The target is a histidine kinase from a marine sediment metagenome, and the chain shown may be one domain of it: MSVGKKTDNEIMNELTKLRQRVAELEKSEAECKKLKKTLLQSEKRFKDITKNASEWIWELDLAGKYTYASPAVKAILGYKPEEVLKIHIYDLFHPEDRKNLKKKVFRMFVKKQSFRKFINRCIHKNGRTVWLSTSGVPVFGDKGDLLGYRGVNIDITEQRQAMDSLAQSEIATEKNSTVVFPVPIDLFTPFIKKLNEKE
The binder is a nanobody, a single antibody domain of 118 residues, and it started from this sequence: QVQLQESGGGLVQAGGSLRLSCAASAALDSSYTLGWYRQAPGKERAAAAAANSLGSAYAADSVKGRFTISRDNAKNTVYLQMNSLKPEDTAVYYCAAEPPSWDDEDYWGQGTQVTVSS

Modelled complex:
Amino acid sequence: MSVGKKTDNEIMNELTKLRQRVAELEKSEAECKKLKKTLLQSEKRFKDITKNASEWIWELDLAGKYTYASPAVKAILGYKPEEVLKIHIYDLFHPEDRKNLKKKVFRMFVKKQSFRKFINRCIHKNGRTVWLSTSGVPVFGDKGDLLGYRGVNIDITEQRQAMDSLAQSEIATEKNSTVVFPVPIDLFTPFIKKLNEKE
Amino acid sequence: QVQLQESGGGLVQAGGSLRLSCAASAALDSSYTLGWYRQAPGKERAAAAAANSLGSAYAADSVKGRFTISRDNAKNTVYLQMNSLKPEDTAVYYCAAEPPSWDDEDYWGQGTQVTVSS
């Protein structure tokens, strides 16, 4: 008589524990589905925004290797984002500037300093020169350790070419030129070089 | 560690062609940037041509259309084909291998003289 009830009680207790475990797993699964949906919405928003941006958004690891490149890199440098993930920031620098710029960027990494409109010459996939204005900030982990950098590149090639053409025009019209134009004249230094002492 | 050896320099008449070679003494993986620099008398060393690790090529404006860089990764060799040479191309030509790291030093060859007579 009591043997069957003890066996029945053991089965009912185990069934209750199993039901509780199933309910806990179903709750966890529902939470996971909500997190997945939220993540997918966030990823879609980021992709939509970066796809339409003309600025090139990037991330670097501590070695200076690209870990992210937004689609704008194709328009600016001719590389697909996937190709950029195989290289370092200094692989894009103009060969004559590479050593100097690499040293400057490394010093910023060591000091954990932000980049603020860092001007650099890069080489397009097809070999032409592209001027970038690079801005970025350090990325820190939970322990305050540096993980890398993230930021944006702006293509300023057309602006640089316009400034160079203005300087060439001012040289060609030398004696009749007005030298008091505000900012572009200061950037196109033939007048400033004439005012400096020799060598 | 790595030694670079240029060859193929010499004397050539204006309008002529030369092909420079730069061989590495040890395996450089494909991540190195290889390039050619030149130093004319009384001038600073300047880049003539380079190819990055993805094979994209650079050439200085003064040599565009005349100089072509190429790379043979199986032989760890980079070439510079120089056509339509001008007296202004007279210089010592250096091969360089630039590592894919922050802190490694570049490797340089000893240079090869190219002289273009008029």
């Amino acid at each position: 008589m009591s043997v069957g009830k003890k066996t029945d009680n053991e089965i009912m207790n185990e069934l209750t524990k199993l039901r509780q475990r199933v309910a806990e797993l179903e709750k966890s699964e529902a939470e996971c589905k909500k997190l997945k949906k939220t993540l997918l919405q966030s990823e879609k928003r980021f992709k939509d925004i970066t796809k339409n941006a003309s600025e090139w958004i990037w991330e670097l690891d501590l070695a200076g290797k690209y870990t992210y490149a937004s689609p704008a890199v194709k328009a600016i440098l001719g590389y697909k984002p996937e190709e950029v993930l195989k290289i370092h920031i200094y692989d894009l620098f103009h060969p004559e500037d590479r050593k100097n710029l690499k040293k400057k960027v490394f010093r910023m990494f060591v000091k954990k300093q932000s980049f603020r409109k860092f001007i650099n010459r890069c080489i397009h996939k097809n070999g032409r020169t592209v001027w970038l204005s690079t801005s970025g900030v350090p990325v820190f982990g939970d322990k305050g350790d540096l993980l890398g950098y993230r930021g944006v590149n702006i293509d300023i090639t057309e602006q640089r070419q316009a400034m160079d053409s203005l300087a060439q025009s001012e040289i060609a019209t030398e004696k009749n030129s007005t030298v008091v134009f505000p900012v572009p004249i200061d950037l196109f230094t033939p007048f400033i070089k004439k005012l400096n002492e020799k060598e | 560690q790595v030694q670079l050896q240029e060859s193929g320099g010499g004397l050539v008449q204006a309008g002529g062609s030369l092909r420079l070679s730069c061989a590495a003494s040890a395996a450089l993986d494909s991540s190195y940037t290889l390039g050619w620099y030149r130093q004319a008398p009384g001038k600073e060393r300047a880049a003539a041509a380079a190819a990055n690790s993805l094979g994209s090529a650079y050439a200085a404006d003064s040599v565009k259309g005349r100089f072509t860089i190429s790379r043979d990764n199986a032989k760890n060799t980079v070439y510079l084909q120089m056509n339509s040479l001008k007296p202004e191309d007279t210089a010592v030509y250096y091969c360089a291998a630039e590592p894919p790291s922050w802190d490694d030093e570049d490797y340089w060859g000893q240079g090869t003289q190219v002289t273009v007579s008029s």

Everything said here about structure and binding came from computer models; none of it was measured in an experiment. Residues in both chains are numbered sequentially from the start of the sequence shown, so antibody numbering schemes do not apply.

The site on the target combined helices, loops and the edge of a strand. One part was greasy and aromatic, with Leu62, Ala63, Tyr90, Val105, Phe106 and Phe109. Around it lay positive charge from Arg98, Lys99, Lys102 and Lys103. Farther along came Tyr79, Glu83, Ile87, His94, Pro95, Ile123 and Lys125. In the starting model, the binder's third loop (CDR3) covered the greasy part and the nearby charges, its second loop (CDR2) covered the farther region, and the framework residues Tyr37 and Ala47 touched the target near Pro95 and Glu96.

The first step was a single substitution in CDR3, Trp102 to Met. The binder's Trp102 packed on a broad patch of the target, including Ala63, Tyr90, Lys102, Val105, Phe106 and Phe109, and its side chain hydrogen-bonded to the backbone of Leu62. Through this substitution, the binder's predicted affinity for the target fell sharply, and the starting design was kept. The model no longer placed the binder with confidence, so there were no new contacts to read. A likely reason is that methionine, though greasy, lacks the wide aromatic surface of tryptophan.

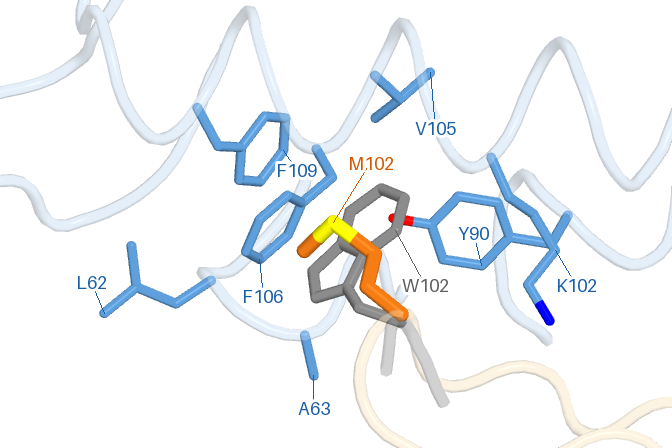
Close-up of the Trp102 to Met substitution, with the old side chain in gray, the new one in orange and target residues including Leu62, Tyr90, Lys102 and Phe106 in blue. Dashes in these pictures mark polar contacts in a single prediction; the text follows the consensus of the predictions, so the two can differ.

The next step combined Ser56 to Ala in CDR2 with Pro99 to Ala and Pro100 to Val in CDR3. Ser56 hydrogen-bonded to the target's Tyr79 and packed on Lys125, while the backbones of Pro99 and Pro100 hydrogen-bonded to Lys102 and Tyr90. The triple variant was predicted to leave the binder about as able to bind the target, so it was not carried forward. Ala56 kept only the Lys125 packing, Ala99 kept its backbone bond, and Val100 exchanged its bond to Tyr90 for packing on His88. Contacts were both gained and lost elsewhere, and these may have roughly offset one another.

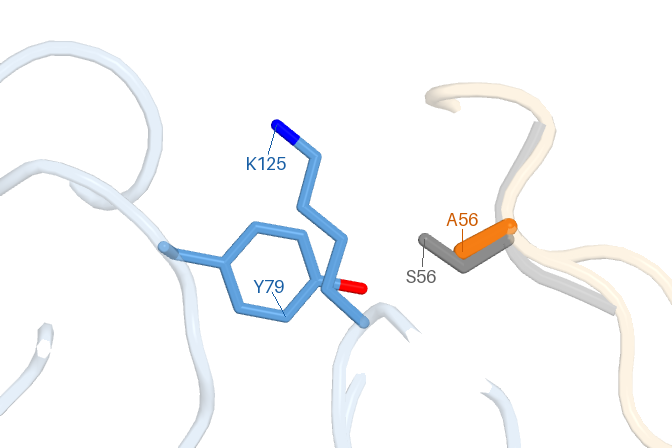
Close-up of the Ser56 to Ala substitution beside the target's Tyr79 and Lys125.

Tyr58 to Trp, in CDR2, was then tried alone. Tyr58 hydrogen-bonded to His94 and packed on His94, Pro95 and Ile123. Tyr58 to Trp was modelled as giving a stronger binder, by a plain margin, and it became the best design so far. Trp58 lost the hydrogen bond but kept the packing and added Glu96, even as Tyr37 and Ala47 let go of their contacts nearby. The larger aromatic surface probably suited this mostly nonpolar spot.

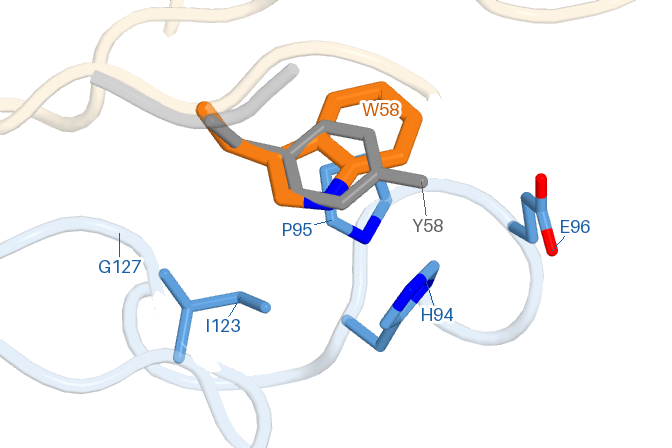
Close-up of the Tyr58 to Trp substitution, with the target's His94, Pro95, Glu96, Ile123 and Gly127.

With Trp58 in place, the following step joined Ser53 to Thr and Ser56 to Ala in CDR2 with Ser101 to Thr in CDR3. Ser53 only grazed Ile87 and Asp91, Ser56 bonded to Tyr79 and packed on Lys125, and the backbone of Ser101 hydrogen-bonded to Tyr90 and Lys102. All told, this variant was predicted to bind the target no differently, and the best design so far stood. Thr53 and Thr101 kept the contacts of the serines, Ala56 lost the Tyr79 bond, and Trp58 gained a hydrogen bond to His94. Threonine is close to serine in size and polarity, which may explain why so little changed.

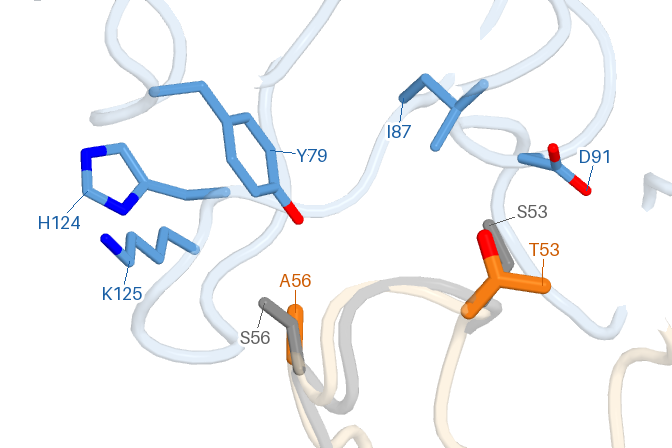
Close-up of the Ser53 to Thr and Ser56 to Ala substitutions, near the target's Tyr79, Ile87, Asp91 and Lys125.

Three CDR2 positions changed next: Asn52 to Phe, Leu54 to Gln and Ala57 to Asp. Asn52 hydrogen-bonded to Tyr79, Leu54 packed on Tyr79, Glu83 and Ile87, and Ala57 lay at the edge of contact with Gly127. Through these substitutions, the binder's expected affinity for the target dropped by a large amount, and the variant was set aside. With no reliable placement of the binder, the contacts could not show which change did the harm. Glutamine is more polar than leucine, a plausible handicap beside Ile87.

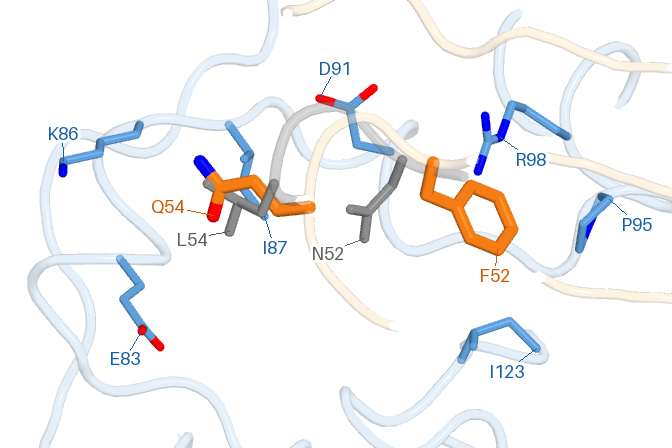
Close-up of the Asn52 to Phe and Leu54 to Gln substitutions, with target residues including Glu83, Ile87, Asp91 and Pro95.

Tyr32 to Phe, in CDR1, was a lone change at a residue with no steady contact to the target. The variant was predicted to leave the binder just as able to bind the target, and the best design so far remained in place. Phe32 made no steady contact either. Removing a hydroxyl that touched nothing on the target would be expected to matter little.

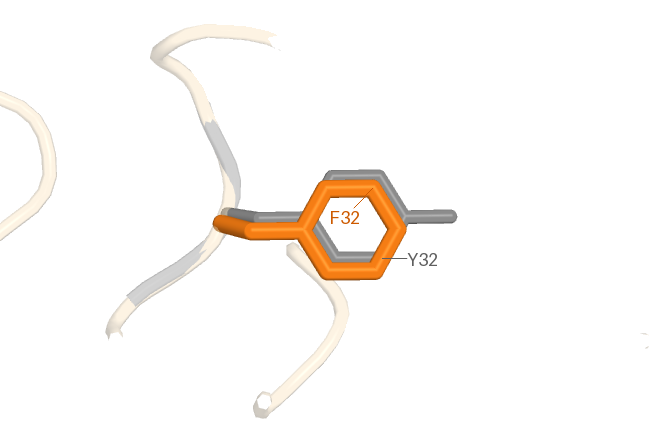
Close-up of the Tyr32 to Phe substitution, where no target residue is near enough to be drawn.

The next step returned to CDR2 with Leu54 to Gly, Ser56 to Asn and Ala57 to Leu. Leu54 still packed on Tyr79, Glu83 and Ile87, Ser56 still bonded to Tyr79 and packed on Lys125, and Ala57 still sat at the edge near Gly127. Together these substitutions were modelled as giving a much weaker binder, and they were dropped. The binder's position became uncertain, so the damage could not be assigned to one residue. Glycine has no side chain with which to replace leucine's packing, which may have contributed.

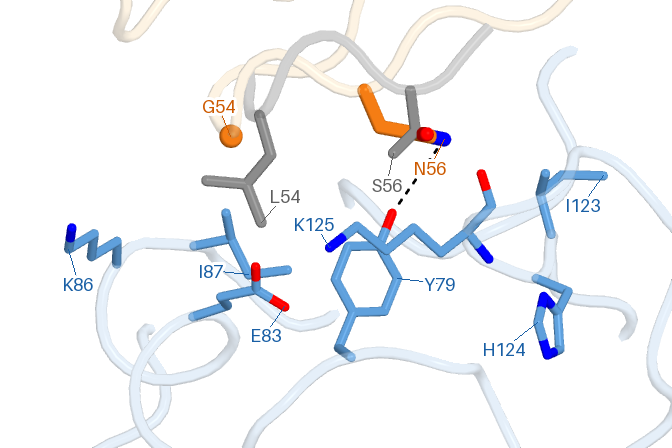
Close-up of the Leu54 to Gly and Ser56 to Asn substitutions, with target residues including Tyr79, Glu83, Ile87 and Lys125.

Ala50 to Ile in CDR2 was then combined with Glu98 to Tyr and Trp102 to Tyr in CDR3. Ala50 packed on Pro95, Glu98 formed salt bridges with Arg98 and Lys102, and Trp102 covered its greasy patch while bonding to the backbone of Leu62 and Ala63. All told, the variant was predicted to bind the target far more weakly, so it went no further. Here the model did place the binder. Ile50 still packed on Pro95 and Tyr98 on Arg98, but the salt bridges were gone, and Tyr102 reached only Lys102, Lys103 and Phe106. The loss of opposite-charge pairing and of aromatic coverage could both have counted; the step did not separate them.

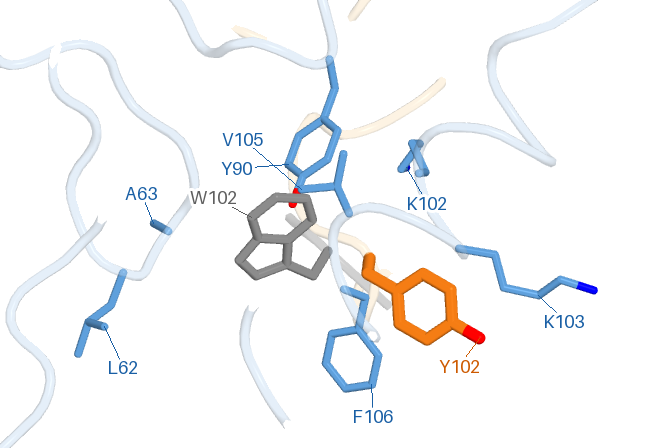
Close-up of the Trp102 to Tyr substitution, with target residues including Leu62, Tyr90, Lys102, Lys103 and Phe106.

Another mixed step followed: Ser56 to Ala and Trp58 to Tyr in CDR2, with Pro100 to Val in CDR3. Ser56 held Tyr79 and Lys125, Trp58 packed on His94, Pro95, Glu96 and Ile123, and the backbone of Pro100 bonded to Tyr90. Through these substitutions, the binder's predicted affinity for the target fell plainly, and Trp58 stayed. Tyr58 regained its bond to His94 but lost Glu96, Ala56 packed on Tyr79 and Lys125, and Val100 packed on His88. The smaller aromatic ring at position 58 is a reasonable suspect, since the other two changes had appeared together earlier without a clear cost.

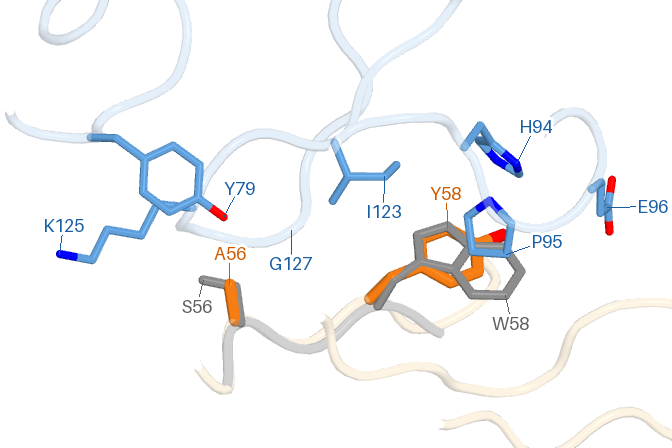
Close-up of the Ser56 to Ala and Trp58 to Tyr substitutions, with target residues including Tyr79, His94, Pro95 and Ile123.

Ser56 to Arg in CDR2 was next paired with Pro100 to Ser and Asp103 to Ser in CDR3. Ser56 and Pro100 had the contacts already described, and Asp103 made only slight contact with Phe106. The variant was predicted to leave the binder far less able to bind the target, and it was rejected. No dependable arrangement emerged to show why. One possibility is that arginine's positive charge was unwelcome beside Lys125.

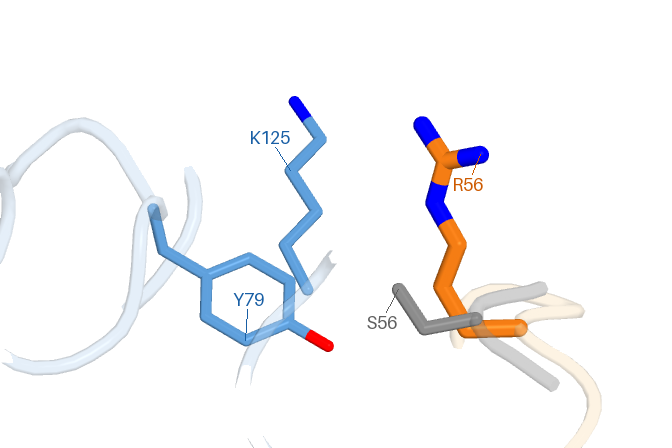
Close-up of the Ser56 to Arg substitution beside the target's Tyr79 and Lys125.

Then came Asn52 to Ile and Trp58 to Asn in CDR2, together with Trp102 to Tyr in CDR3. Asn52 bonded to Tyr79, Trp58 packed around Pro95 and Ile123, and Trp102 covered the greasy patch. These substitutions were modelled as leaving a much weaker binder, and the best design so far was unchanged. The binder could not be placed with confidence. Two large aromatic surfaces had been reduced or removed at once, a likely part of the problem, though the shares stayed unknown.

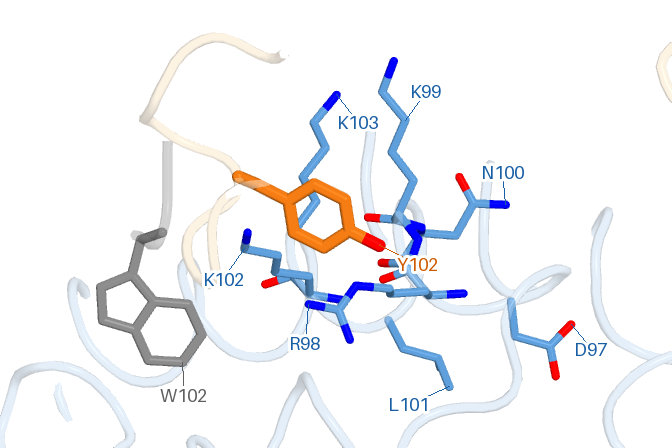
Close-up of the Trp102 to Tyr substitution, with the variant laid onto the earlier design's pose and target residues including Arg98, Lys99, Lys102 and Lys103 drawn.

Thr33 to Val, in CDR1, was tested by itself. Thr33 hydrogen-bonded to Asp91 and Arg98 and also packed on Arg98. All told, the Thr33 to Val variant was predicted to bind the target about equally well, so it was not adopted. Val33 gave up the hydrogen bonds but packed on both Asp91 and Arg98. That added packing may have made up for the lost polar contacts.

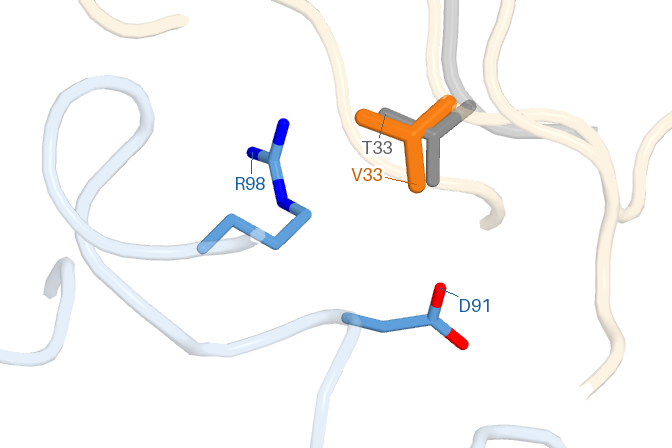
Close-up of the Thr33 to Val substitution beside the target's Asp91 and Arg98.

The next step put Ala50 to Val and Leu54 to Phe in CDR2 with Ser101 to Asn in CDR3. Ala50 packed on Pro95, Leu54 on Tyr79, Glu83 and Ile87, and the backbone of Ser101 bonded to Tyr90 and Lys102. Through these substitutions, the binder's computed affinity for the target fell steeply, and none was kept. The model lost its confident placement. Phenylalanine is greasy like leucine but bulkier, so a poor fit at position 54 is possible, not shown.

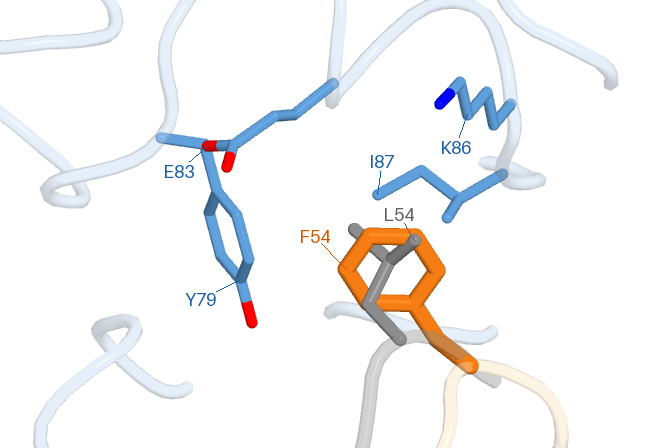
Close-up of the Leu54 to Phe substitution, with the target's Tyr79, Glu83, Lys86 and Ile87.

Leu54 to Arg and Ser56 to Asn in CDR2 were then joined with Asp103 to Glu in CDR3. The old residues were the same leucine packed near Ile87, the serine bonded to Tyr79 and the aspartate just touching Phe106. The variant was predicted to leave the binder far less able to bind the target, and it was discarded. Again, no trustworthy set of contacts remained. Replacing a greasy side chain with a charged one beside Ile87 is a plausible cause, but not an isolated one.

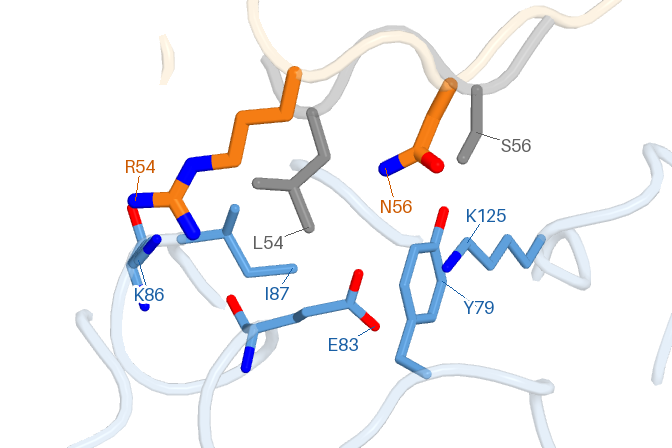
Close-up of the Leu54 to Arg and Ser56 to Asn substitutions, with the variant laid onto the earlier design's pose and target residues including Tyr79, Glu83, Ile87 and Lys125 drawn.

Ser56 to Asp in CDR2 followed, with Pro100 to Ala and Asp103 to Glu in CDR3. Ser56 held Tyr79 and Lys125, Pro100 bonded to Tyr90 through its backbone, and Asp103 sat lightly against Phe106. Together they were modelled as giving a much weaker binder, and the earlier design was retained. Asp56 had only faint contact with Tyr79 and Lys125, Ala100 kept the Tyr90 bond and added His88, and Glu103 had no steady contact. These modest shifts do not fully explain so large a drop, especially as an acid near a lysine might have been expected to help.

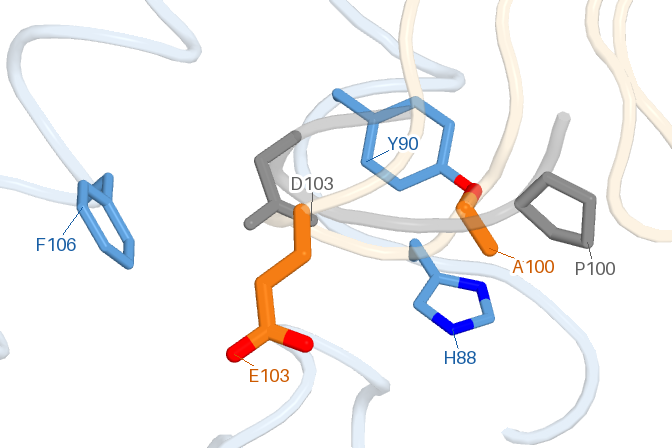
Close-up of the Pro100 to Ala and Asp103 to Glu substitutions, with the target's His88, Tyr90 and Phe106.

Ala57 to Thr, in CDR2, was a single change at the edge of the interface, where Ala57 had only slight contact with Gly127. All told, the Ala57 to Thr variant was predicted to bind the target no differently, and the best design so far held its place. Thr57 lightly touched Asn126 as well as Gly127. So marginal a contact probably had little influence.

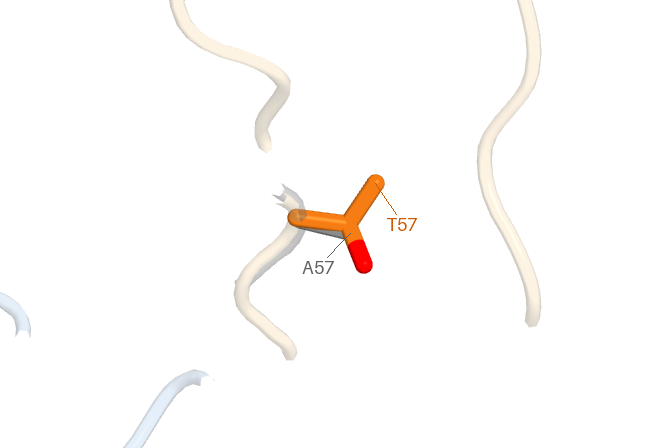
Close-up of the Ala57 to Thr substitution, where no target residue is near enough to be drawn.

The following step brought together Thr33 to Val in CDR1, Ala50 to Thr in CDR2 and Pro100 to Val in CDR3. Thr33 bonded to Asp91 and Arg98, Ala50 packed on Pro95, and the backbone of Pro100 bonded to Tyr90. Through these substitutions, the binder's predicted affinity for the target rose plainly, and all three were carried forward with Trp58. Val33 packed on Asp91 and Arg98, Thr50 still packed on Pro95, and Val100 packed on His88. The backbone of Ser53 also gained a bond to Asp91. Added nonpolar contact may have helped, but the gain belongs to the set: Thr33 to Val alone had changed little, and Ala50 to Thr was never tested alone.

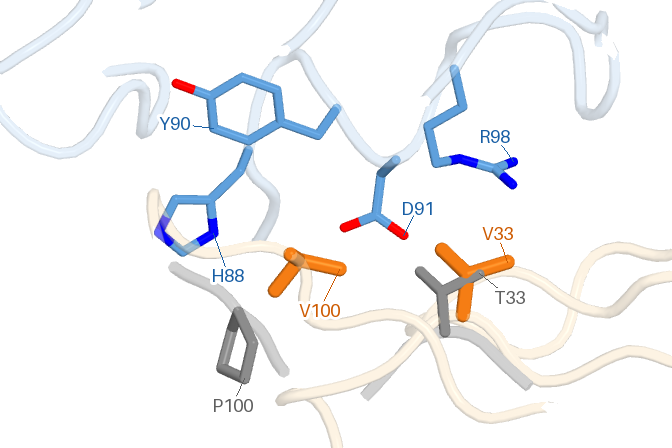
Close-up of the Thr33 to Val and Pro100 to Val substitutions, with the target's His88, Tyr90, Asp91 and Arg98.

From that new best design, Val33 to Thr, Trp58 to Tyr and Val100 to Pro were tried together, while Thr50 stayed. Val33 packed on Asp91 and Arg98, Trp58 on His94, Pro95 and Ile123, and Val100 on His88. The variant was predicted to leave the binder less able to bind the target, by a plain margin, and it was not kept. Thr33 and Tyr58 regained hydrogen bonds to Arg98 and His94, and the backbone of Pro100 to Tyr90, but the packing on Asp91 and His88 disappeared, as did a salt bridge between the binder's Asp106 and Lys99. Here too, recovered polar contacts did not seem to repay what was lost.

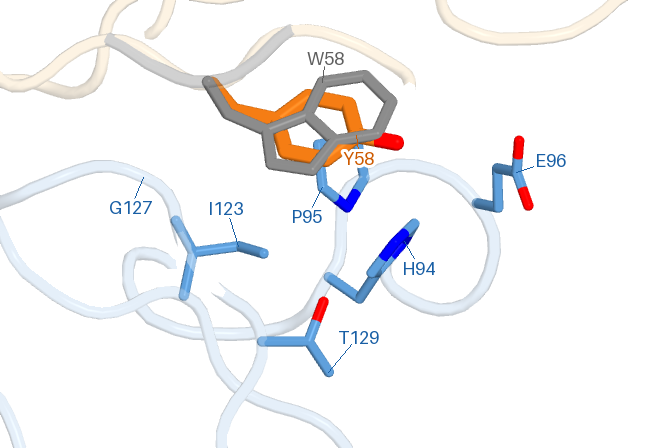
Close-up of the Trp58 to Tyr substitution, with target residues including His94, Pro95, Glu96 and Ile123.

The overall best was therefore the design carrying Val33, Thr50, Trp58 and Val100, predicted to bind far more strongly than the start: QVQLQESGGGLVQAGGSLRLSCAASAALDSSYVLGWYRQAPGKERAAAATANSLGSAWAADSVKGRFTISRDNAKNTVYLQMNSLKPEDTAVYYCAAEPVSWDDEDYWGQGTQVTVSS

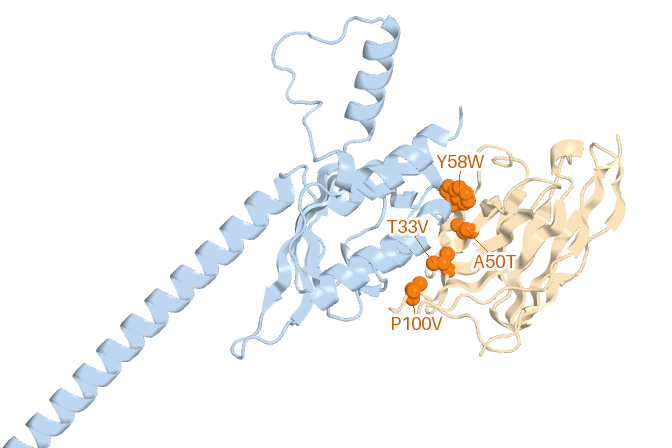
The whole final complex, with the target in pale blue, the binder in pale orange and the side chains that differ from the start as orange spheres.

What does this target want from a binder? The predictions favor, above all, a tryptophan at position 102, set against Leu62, Ala63, Tyr90, Val105, Phe106 and Phe109. Methionine alone was predicted to be very costly there, and tyrosine appeared only in variants that fared badly. At position 58 they favor a large aromatic side chain against His94, Pro95 and Ile123. Tryptophan beat tyrosine in the one direct test, and the mixed steps agreed.

Leucine at 54, near Tyr79 and Ile87, looks worth keeping: glutamine, glycine, phenylalanine and arginine all came in much weaker variants, though always with other changes. The same caution applies to Asn52, which bonds to Tyr79, and to Glu98, whose negative charge suits Arg98. Position 56 accepted alanine in two neutral combinations, while asparagine, arginine and aspartate appeared only in poor ones.

Valine at 33 and 100 and threonine at 50 are favored as a set, not as three separate proven gains. Ser101 to Thr and Ala57 to Thr seemed tolerated, and Tyr32 had no steady contact to improve.

The predictions advise against shrinking the aromatic residues at 58 and 102, and against putting polar or charged groups in place of Leu54. They also warn against judging a change by its hydrogen bonds alone, since Trp58 gave one up and was still predicted to bind better.